The target is an antibiotic biosynthesis monooxygenase family protein from Neisseriaceae, or possibly one domain of it: MQPVKIVAAIVIKPEYGQELFDVFQRLVLASRQEAGNLRYDLHQDIENPDRVVFFEIWRSQAAVDAHATTVHFQDFLKAIEGKTESLEIIQMHDISDNAIQ

The starting binder is a 125-residue nanobody (VHH): QVQLQESGGGLVQAGGSLRLSCTTSGFANSFGPLSWFRQAPGEEREFVGAISRKDEYTDYADSVKGRFTISRDNAKNTFYLQMNSLKTEDTAVYYCAAAFGPVRNFRNEELLHYWGQGTQVTVSS

Computed backbone of the complex, before any changes:
Amino acid sequence: MQPVKIVAAIVIKPEYGQELFDVFQRLVLASRQEAGNLRYDLHQDIENPDRVVFFEIWRSQAAVDAHATTVHFQDFLKAIEGKTESLEIIQMHDISDNAIQ
Amino acid sequence: QVQLQESGGGLVQAGGSLRLSCTTSGFANSFGPLSWFRQAPGEEREFVGAISRKDEYTDYADSVKGRFTISRDNAKNTFYLQMNSLKTEDTAVYYCAAAFGPVRNFRNEELLHYWGQGTQVTVSS
Repeated sequence: MQPVKIVAAIVIKPEYGQELFDVFQRLVLASRQEAGNLRYDLHQDIENPDRVVFFEIWRSQAAVDAHATTVHFQDFLKAIEGKTESLEIIQMHDISDNAIQ
Repeated sequence: QVQLQESGGGLVQAGGSLRLSCTTSGFANSFGPLSWFRQAPGEEREFVGAISRKDEYTDYADSVKGRFTISRDNAKNTFYLQMNSLKTEDTAVYYCAAAFGPVRNFRNEELLHYWGQGTQVTVSS
């Protein structure tokens, strides 16, 4: 079973910034408790403080699917509705050839 | 703000064809699979078919494989269910549904965060 890596980038509407950062922190903490989660980190763009990026590593696709059913994920979806400028999610393979080293 | 709207249902004779449409809005570029489900009176909702986020894969229930085809027009934010060789057992309310994010288990209703209102398809003998 190969790990799944995800980058989720969100640009928030500035008037919701403080409220949404609290939402994001709760999502990070709860998601890290999932058995299938290997990494779940929140980042802020240095040049655009309204842009955040989640970097996630999951044990498997089944773990990603399970994450989508959790209460904390559904609470997150409800909380951000109407409050973002954009949202982009990228599922990725690592092609850096790290196994040669 | 995230909305799915079905259209194209109606009455059709067995052996006939219908095309259903599902128009999406809101976080369209963040949706995972787009799926069709159906529910006959007194029955549990069942999976019909799905198309992946970037049109890479389609998946169909065995009962409709070869007769139903899913396609997408990304320019119109619309996806379609083409139903051919219809049978009376295809009579149901048809729902389109979408998952947020890159989920892959298209058949699991719990993963589908957004649902349309449904459109009735009636196949007469």

The site spans a helical face of the target, including Q61, D65, A68, T69, F73 and L77, and strands bearing I6, L87, I89 and Q91. The starting nanobody meets it through CDR3. Numbering is sequential along each chain and follows no antibody scheme. All structures and outcomes are computed, not measured. Each round modifies the best design so far, called the template, and every replacement is in the binder.

Round 1 makes the replacement F100->V in CDR3, where the phenylalanine rests against target F73, L77, L87 and I89. The change is expected to enhance affinity, and the variant becomes the template. Valine keeps only target L77, but binder F27 and S30 now meet target I80 and L87, and binder V2 gains a backbone hydrogen bond to target E81. The smaller side chain may let the rest of the nanobody settle closer.

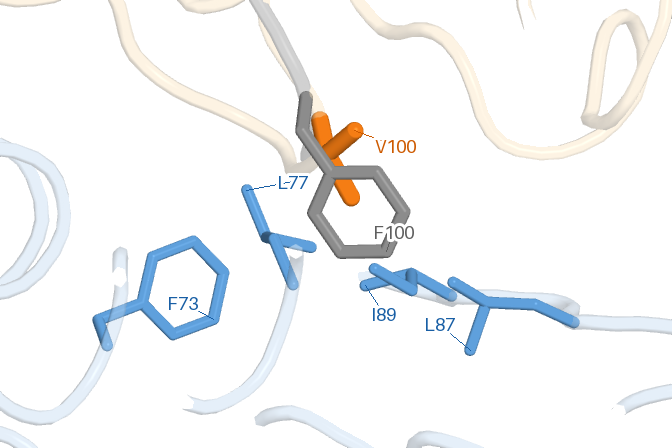
F100->V beside target F73, L77, L87 and I89, with the old side chain gray, the new one orange and target residues blue. Each close-up shows one of several predicted models, with close polar atoms joined by dashes; the discussion ignores those that don't recur across predictions.

Round 2 introduces L111->V, shortening a CDR3 leucine that lies against target D65 and T69. The variant scores above the template and is carried forward. Valine only grazes target D65, A68 and T69, while binder N105 gains packing against target D65. Less bulk here plausibly lets the loop fit the helix more closely.

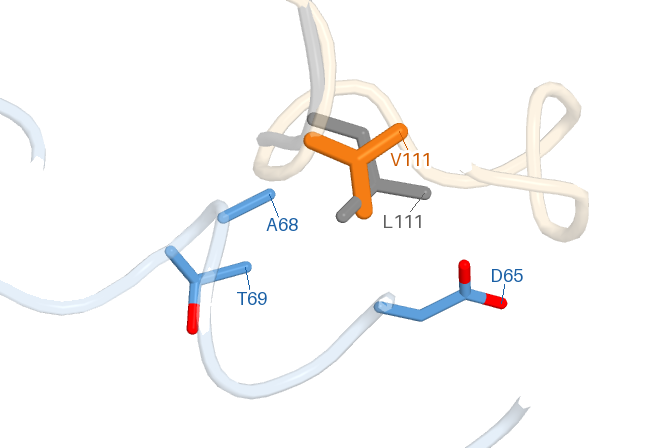
L111->V with target D65, A68 and T69.

Round 3 tests Y114->G at a CDR3 tyrosine that just brushes target L77 and E81. Predicted binding is much weaker. Glycine makes no lasting contact, but so small a loss hardly explains the result. The ring may support the loop's shape, which flexible glycine would loosen.

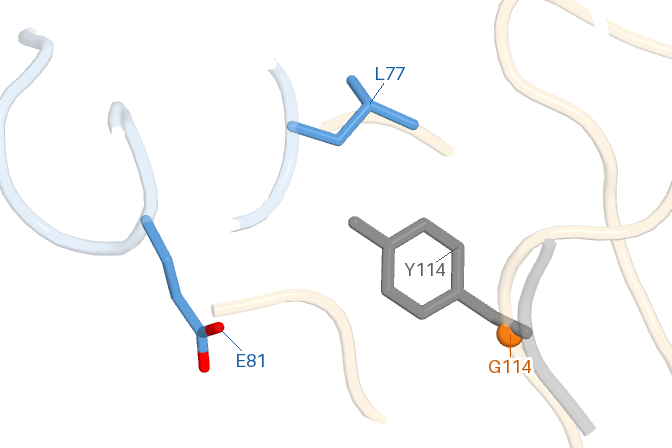
Y114->G near target L77 and E81.

In round 4, H113->Q replaces a CDR3 histidine that hydrogen-bonds to the backbone of target A68 and leans on target F73 and L77. The variant is inferior by the score. Glutamine preserves the bond and the L77 contact but leaves F73. That loss may outweigh new packing by binder V2 on target E81 and binder Y114 on target L77.

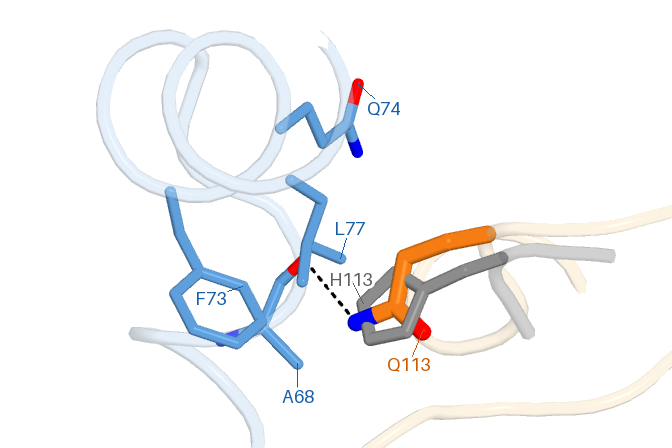
H113->Q among target A68, F73, Q74 and L77.

Round 5 combines R53->I in CDR2 with P102->E and R104->K in CDR3. Binder R53 skims target I89, while P102 sits against target I6 and Q91 and has a backbone hydrogen bond to target Q61. Binder R104 touches target Q61 and has a backbone bond to target D65. The combination is predicted to be severely damaging, and no reliable bound arrangement emerges. A glutamate near the target's nonpolar I6 and acidic D65 could be unfavorable, but the three effects cannot be separated.

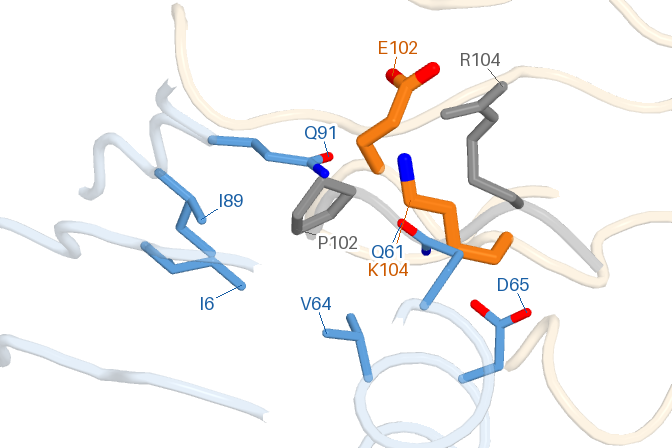
P102->E and R104->K laid onto the template's pose, with target I6, Q61, D65 and Q91.

Round 6 tries H113->Y at the histidine that engages target A68, F73 and L77. The variant scores far below the template. Tyrosine keeps target L77, gives up A68 and F73, and bonds to the backbone of target K78, while binder E110 gains a backbone bond to target Q74. The longer ring probably cannot fit where histidine sits.

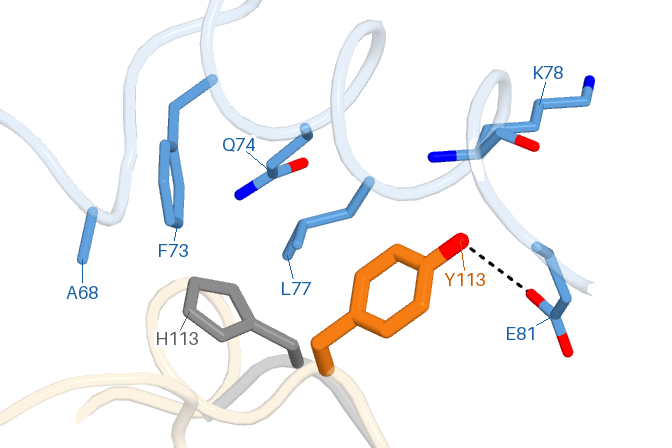
H113->Y with target A68, F73, L77 and K78.

Round 7 brings together F31->L in CDR1 and G101->L and H113->N in CDR3. Binder F31 has no persistent contact, G101 lightly touches target I89, and H113 meets target A68, F73 and L77. Predicted binding is stronger, and all three replacements enter the template.

Binder L101 now nestles against target H67, A68 and F73, whereas N113 keeps only target L77 and binder L31 stays out of the interface. Binder V100 reaches target F73, binder N105 bonds to the backbone of target D65, and binder E110 gains a backbone bond to target Q74. Binder F27, S30 and E110 lose their packing on target I80, L87 and T69, respectively. Leucine covering a largely nonpolar patch that glycine leaves bare is an attractive explanation, although no variant isolates it.

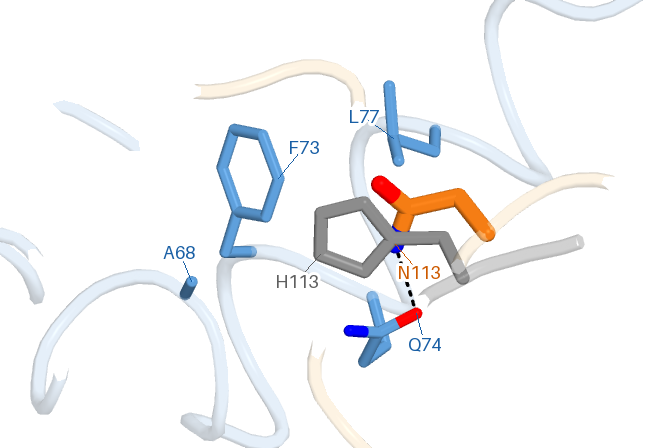
H113->N beside target A68, F73, Q74 and L77.

Round 8 makes P102->L, replacing the proline that contacts target I6 and Q91 and has a backbone bond to target Q61. This is expected to reduce affinity. Leucine retains target Q61 and Q91 but loses I6. Binder L101 adds target V64, while binder N105 loses its bond to the backbone of target D65. Proline's compact ring may both fit the strand surface and hold the loop in shape.

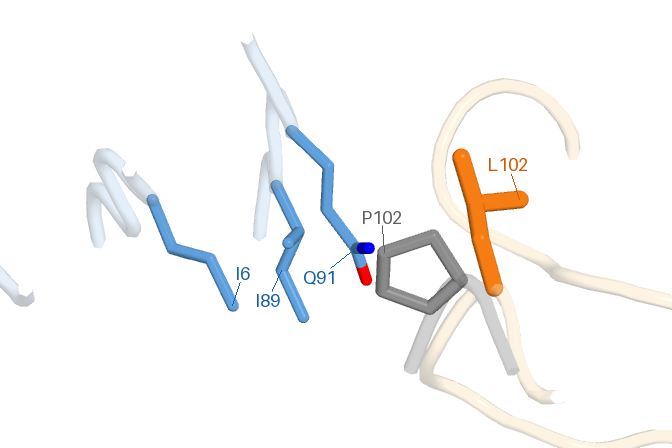
P102->L facing target I6, I89 and Q91.

Round 9 puts a small polar residue, P102->S, in place of the same proline by target I6, Q61 and Q91. The variant is far inferior by the score. Serine trades those contacts for a hydrogen bond to target D65. Binder L101 gains target I89 and Q91, but binder V103 shifts from target D65 to Q61, and binder R104 loses its hold on both. The loop appears to rearrange once the ring is gone.

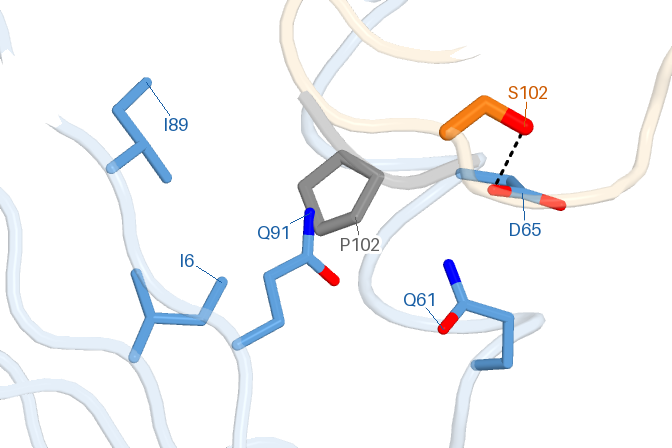
P102->S with target I6, Q61, D65, I89 and Q91.

In round 10, R104->N shortens the arginine that lies along target Q61 and makes a backbone bond to target D65. Predicted binding is weaker. Asparagine keeps both interactions, yet neighboring binder N105 loses its backbone bond to target D65. Arginine may help position this segment, and its charge may suit the nearby aspartate.

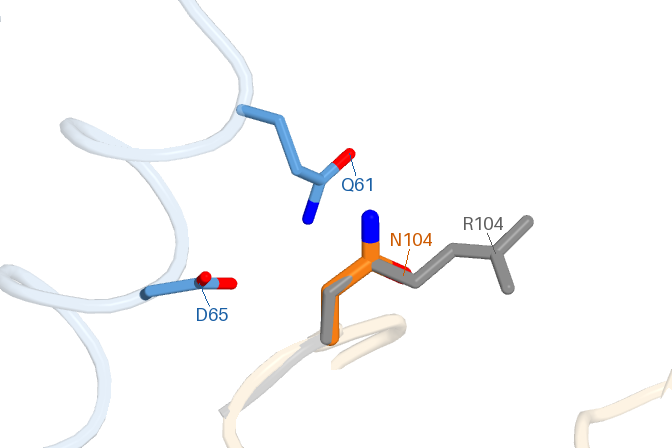
R104->N next to target Q61 and D65.

Round 11 joins F27->T in CDR1 with V103->F and V111->F in CDR3. In the template, F27 covers target S86 and L87, and the two valines touch target D65 and A68, respectively. The variant scores far below the template and cannot be placed on the target with confidence. The new rings may crowd the helix, or the loss of the CDR1 ring may matter, but this round cannot distinguish the causes.

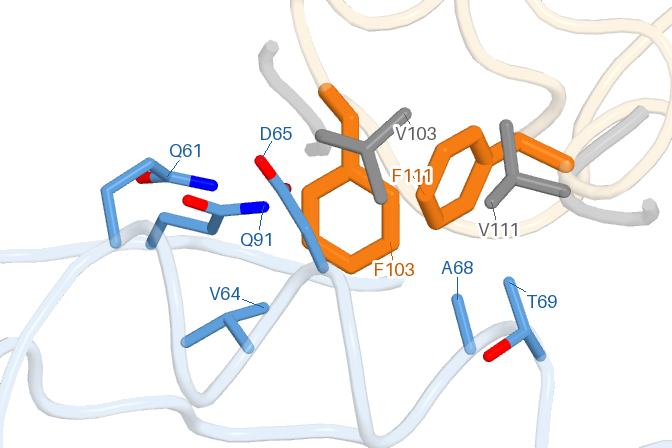
V111->F and V103->F with target Q61, V64, D65, A68 and T69.

Round 12 examines N105->Y. This CDR3 asparagine presses against target D65 and hydrogen-bonds to it through both its own backbone and the aspartate's. The replacement is expected to reduce affinity sharply. Tyrosine retains only the bond from its own backbone, and binder E110 and V111 lose target Q74 and A68, respectively. A short amide seems suited to a close polar fit that a bulky ring cannot reproduce.

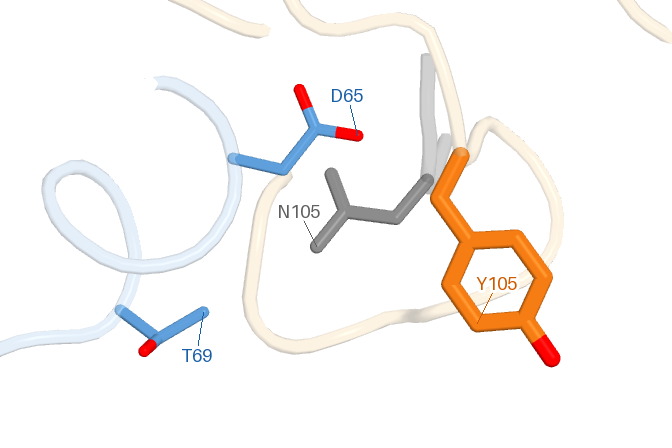
N105->Y beside target D65 and T69.

Round 13 applies P102->N to the proline set against target I6 and Q91 and bonded to target Q61. The variant scores below the template. Asparagine makes backbone bonds to target Q61 and Q91 but lacks the proline's packing, and binder L101 exchanges target H67 for I89. Added hydrogen bonding apparently does not make up for the ring's nonpolar fit.

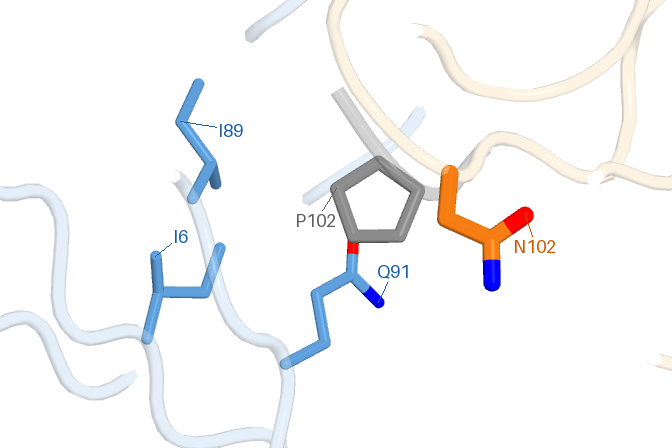
P102->N near target I6, I89 and Q91.

Round 14 tests V103->N, giving a polar side chain of similar size to the position that abuts target D65. The change is predicted to be highly damaging. Asparagine only skims target Q61, D65 and Q91. Binder P102 loses target I6 and moves its backbone bond from target Q61 to Q91, while binder L101 swaps target H67 for I89. The branched valine probably keeps its neighbors aligned.

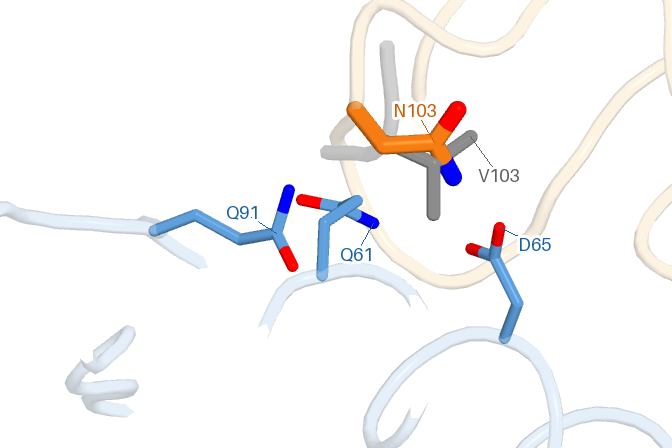
V103->N with target Q61, D65 and Q91, the old binder laid onto the new pose.

In round 15, V103->L lengthens the same valine against target D65 while keeping it nonpolar. Predicted binding is far weaker, and the complex is too uncertain for contacts to be read. Taken with the asparagine result, this suggests that the position depends on valine's shape, short and branched next to the backbone, and that nonpolar character alone is insufficient.

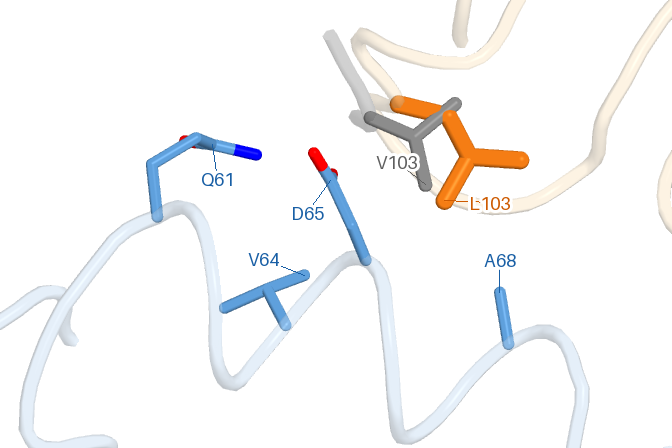
V103->L among target Q61, V64, D65 and A68.

Round 16 combines E56->G in CDR2 with P102->L and R104->S. Binder E56 has no stable contact, P102 meets target I6, Q61 and Q91, and binder R104 meets target Q61 and D65. The variant is inferior by the score. Serine keeps the arginine's contacts and adds a hydrogen bond to target D65, leucine adds a backbone bond to target Q91, and binder E110 reaches target T69. As with P102->L alone, the target I6 contact and binder N105's bond to the target backbone disappear, which may offset these gains.

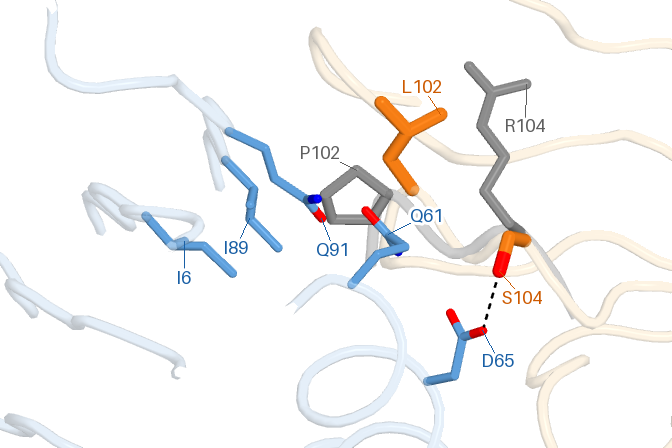
P102->L and R104->S with target I6, Q61, D65, I89 and Q91.

Round 17 makes S30->L in CDR1 together with V103->M and R104->K. The serine hydrogen-bonds to the backbone of target L87, the valine touches target D65, and the arginine engages target Q61 and D65. The set is expected to reduce affinity greatly, and it yields no trustworthy model of the complex. This agrees with the other enlargements of binder V103, though either accompanying replacement could contribute.

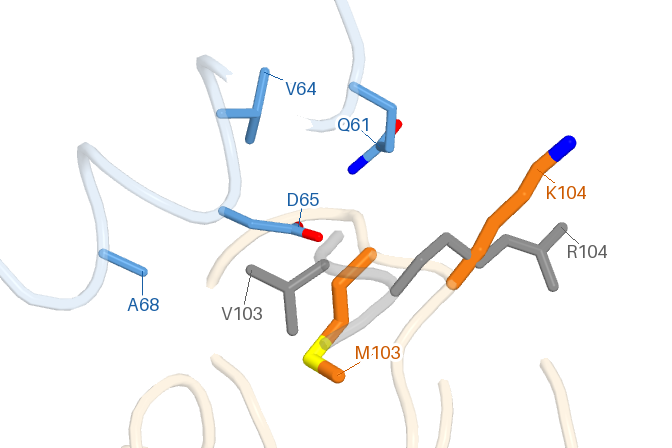
V103->M and R104->K beside target Q61, V64, D65 and A68.

Round 18 introduces Y114->I at the tyrosine, which in this template only grazes target L77. The variant scores far below the template. Isoleucine has no sustained contact. Binder E110 trades its bond to target Q74 for packing on T69, and binder N113 bonds to the backbone of target A68. Meanwhile, binder V111 leaves target A68 and binder N105 loses its bond to the target backbone. As with glycine, an indirect effect on loop shape seems likely.

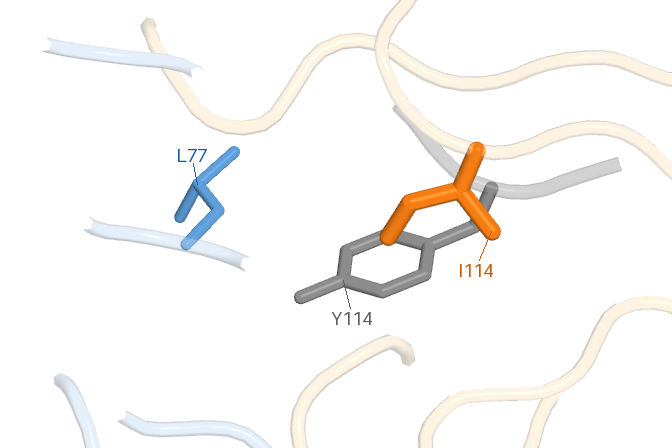
Y114->I near target L77.

The best design overall is the template from round 7, which carries F31->L, F100->V, G101->L, L111->V and H113->N. Its predicted binding is much stronger than that of the starting nanobody, and its interface is modelled with moderate confidence.

Its sequence is: QVQLQESGGGLVQAGGSLRLSCTTSGFANSLGPLSWFRQAPGEEREFVGAISRKDEYTDYADSVKGRFTISRDNAKNTFYLQMNSLKTEDTAVYYCAAAVLPVRNFRNEEVLNYWGQGTQVTVSS

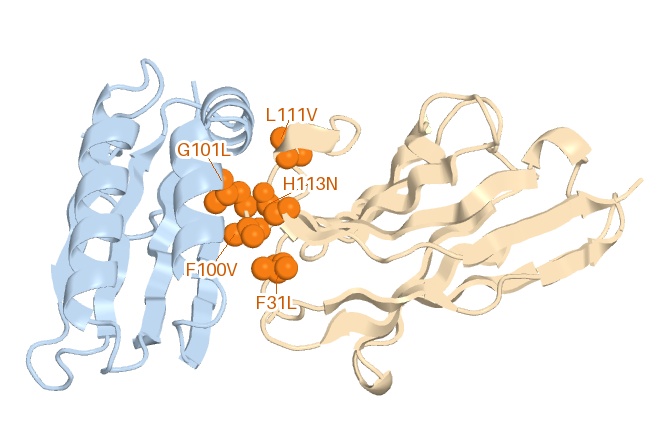
The whole final complex, with the target pale blue, the binder pale orange and side chains that differ from the start as orange spheres.

For this target, the predictions favor a CDR3 that fits the helical face closely with side chains of modest size. Valine is preferred to the larger original residues at binder positions 100 and 111, where it meets target F73 and L77, and target A68, respectively. Binder L101 covers target H67, A68 and F73, and binder N113 touches target L77, although their benefit is seen only jointly with F31->L. In CDR1, F27 and S30 extend the interface to the target strand at S86 and L87.

The predictions also favor preserving binder positions 102 to 105: a rigid proline against target I6 and Q91, a short branched valine against target D65, an arginine along target Q61, and a small amide hydrogen-bonded to target D65. They disfavor larger or polar residues at binder position 103, tyrosine at 105, tyrosine or glutamine at 113, and removal of binder Y114, despite its marginal contact. New hydrogen bonds bring no predicted gain in the variants that disturb the packing of binder P102 and V103.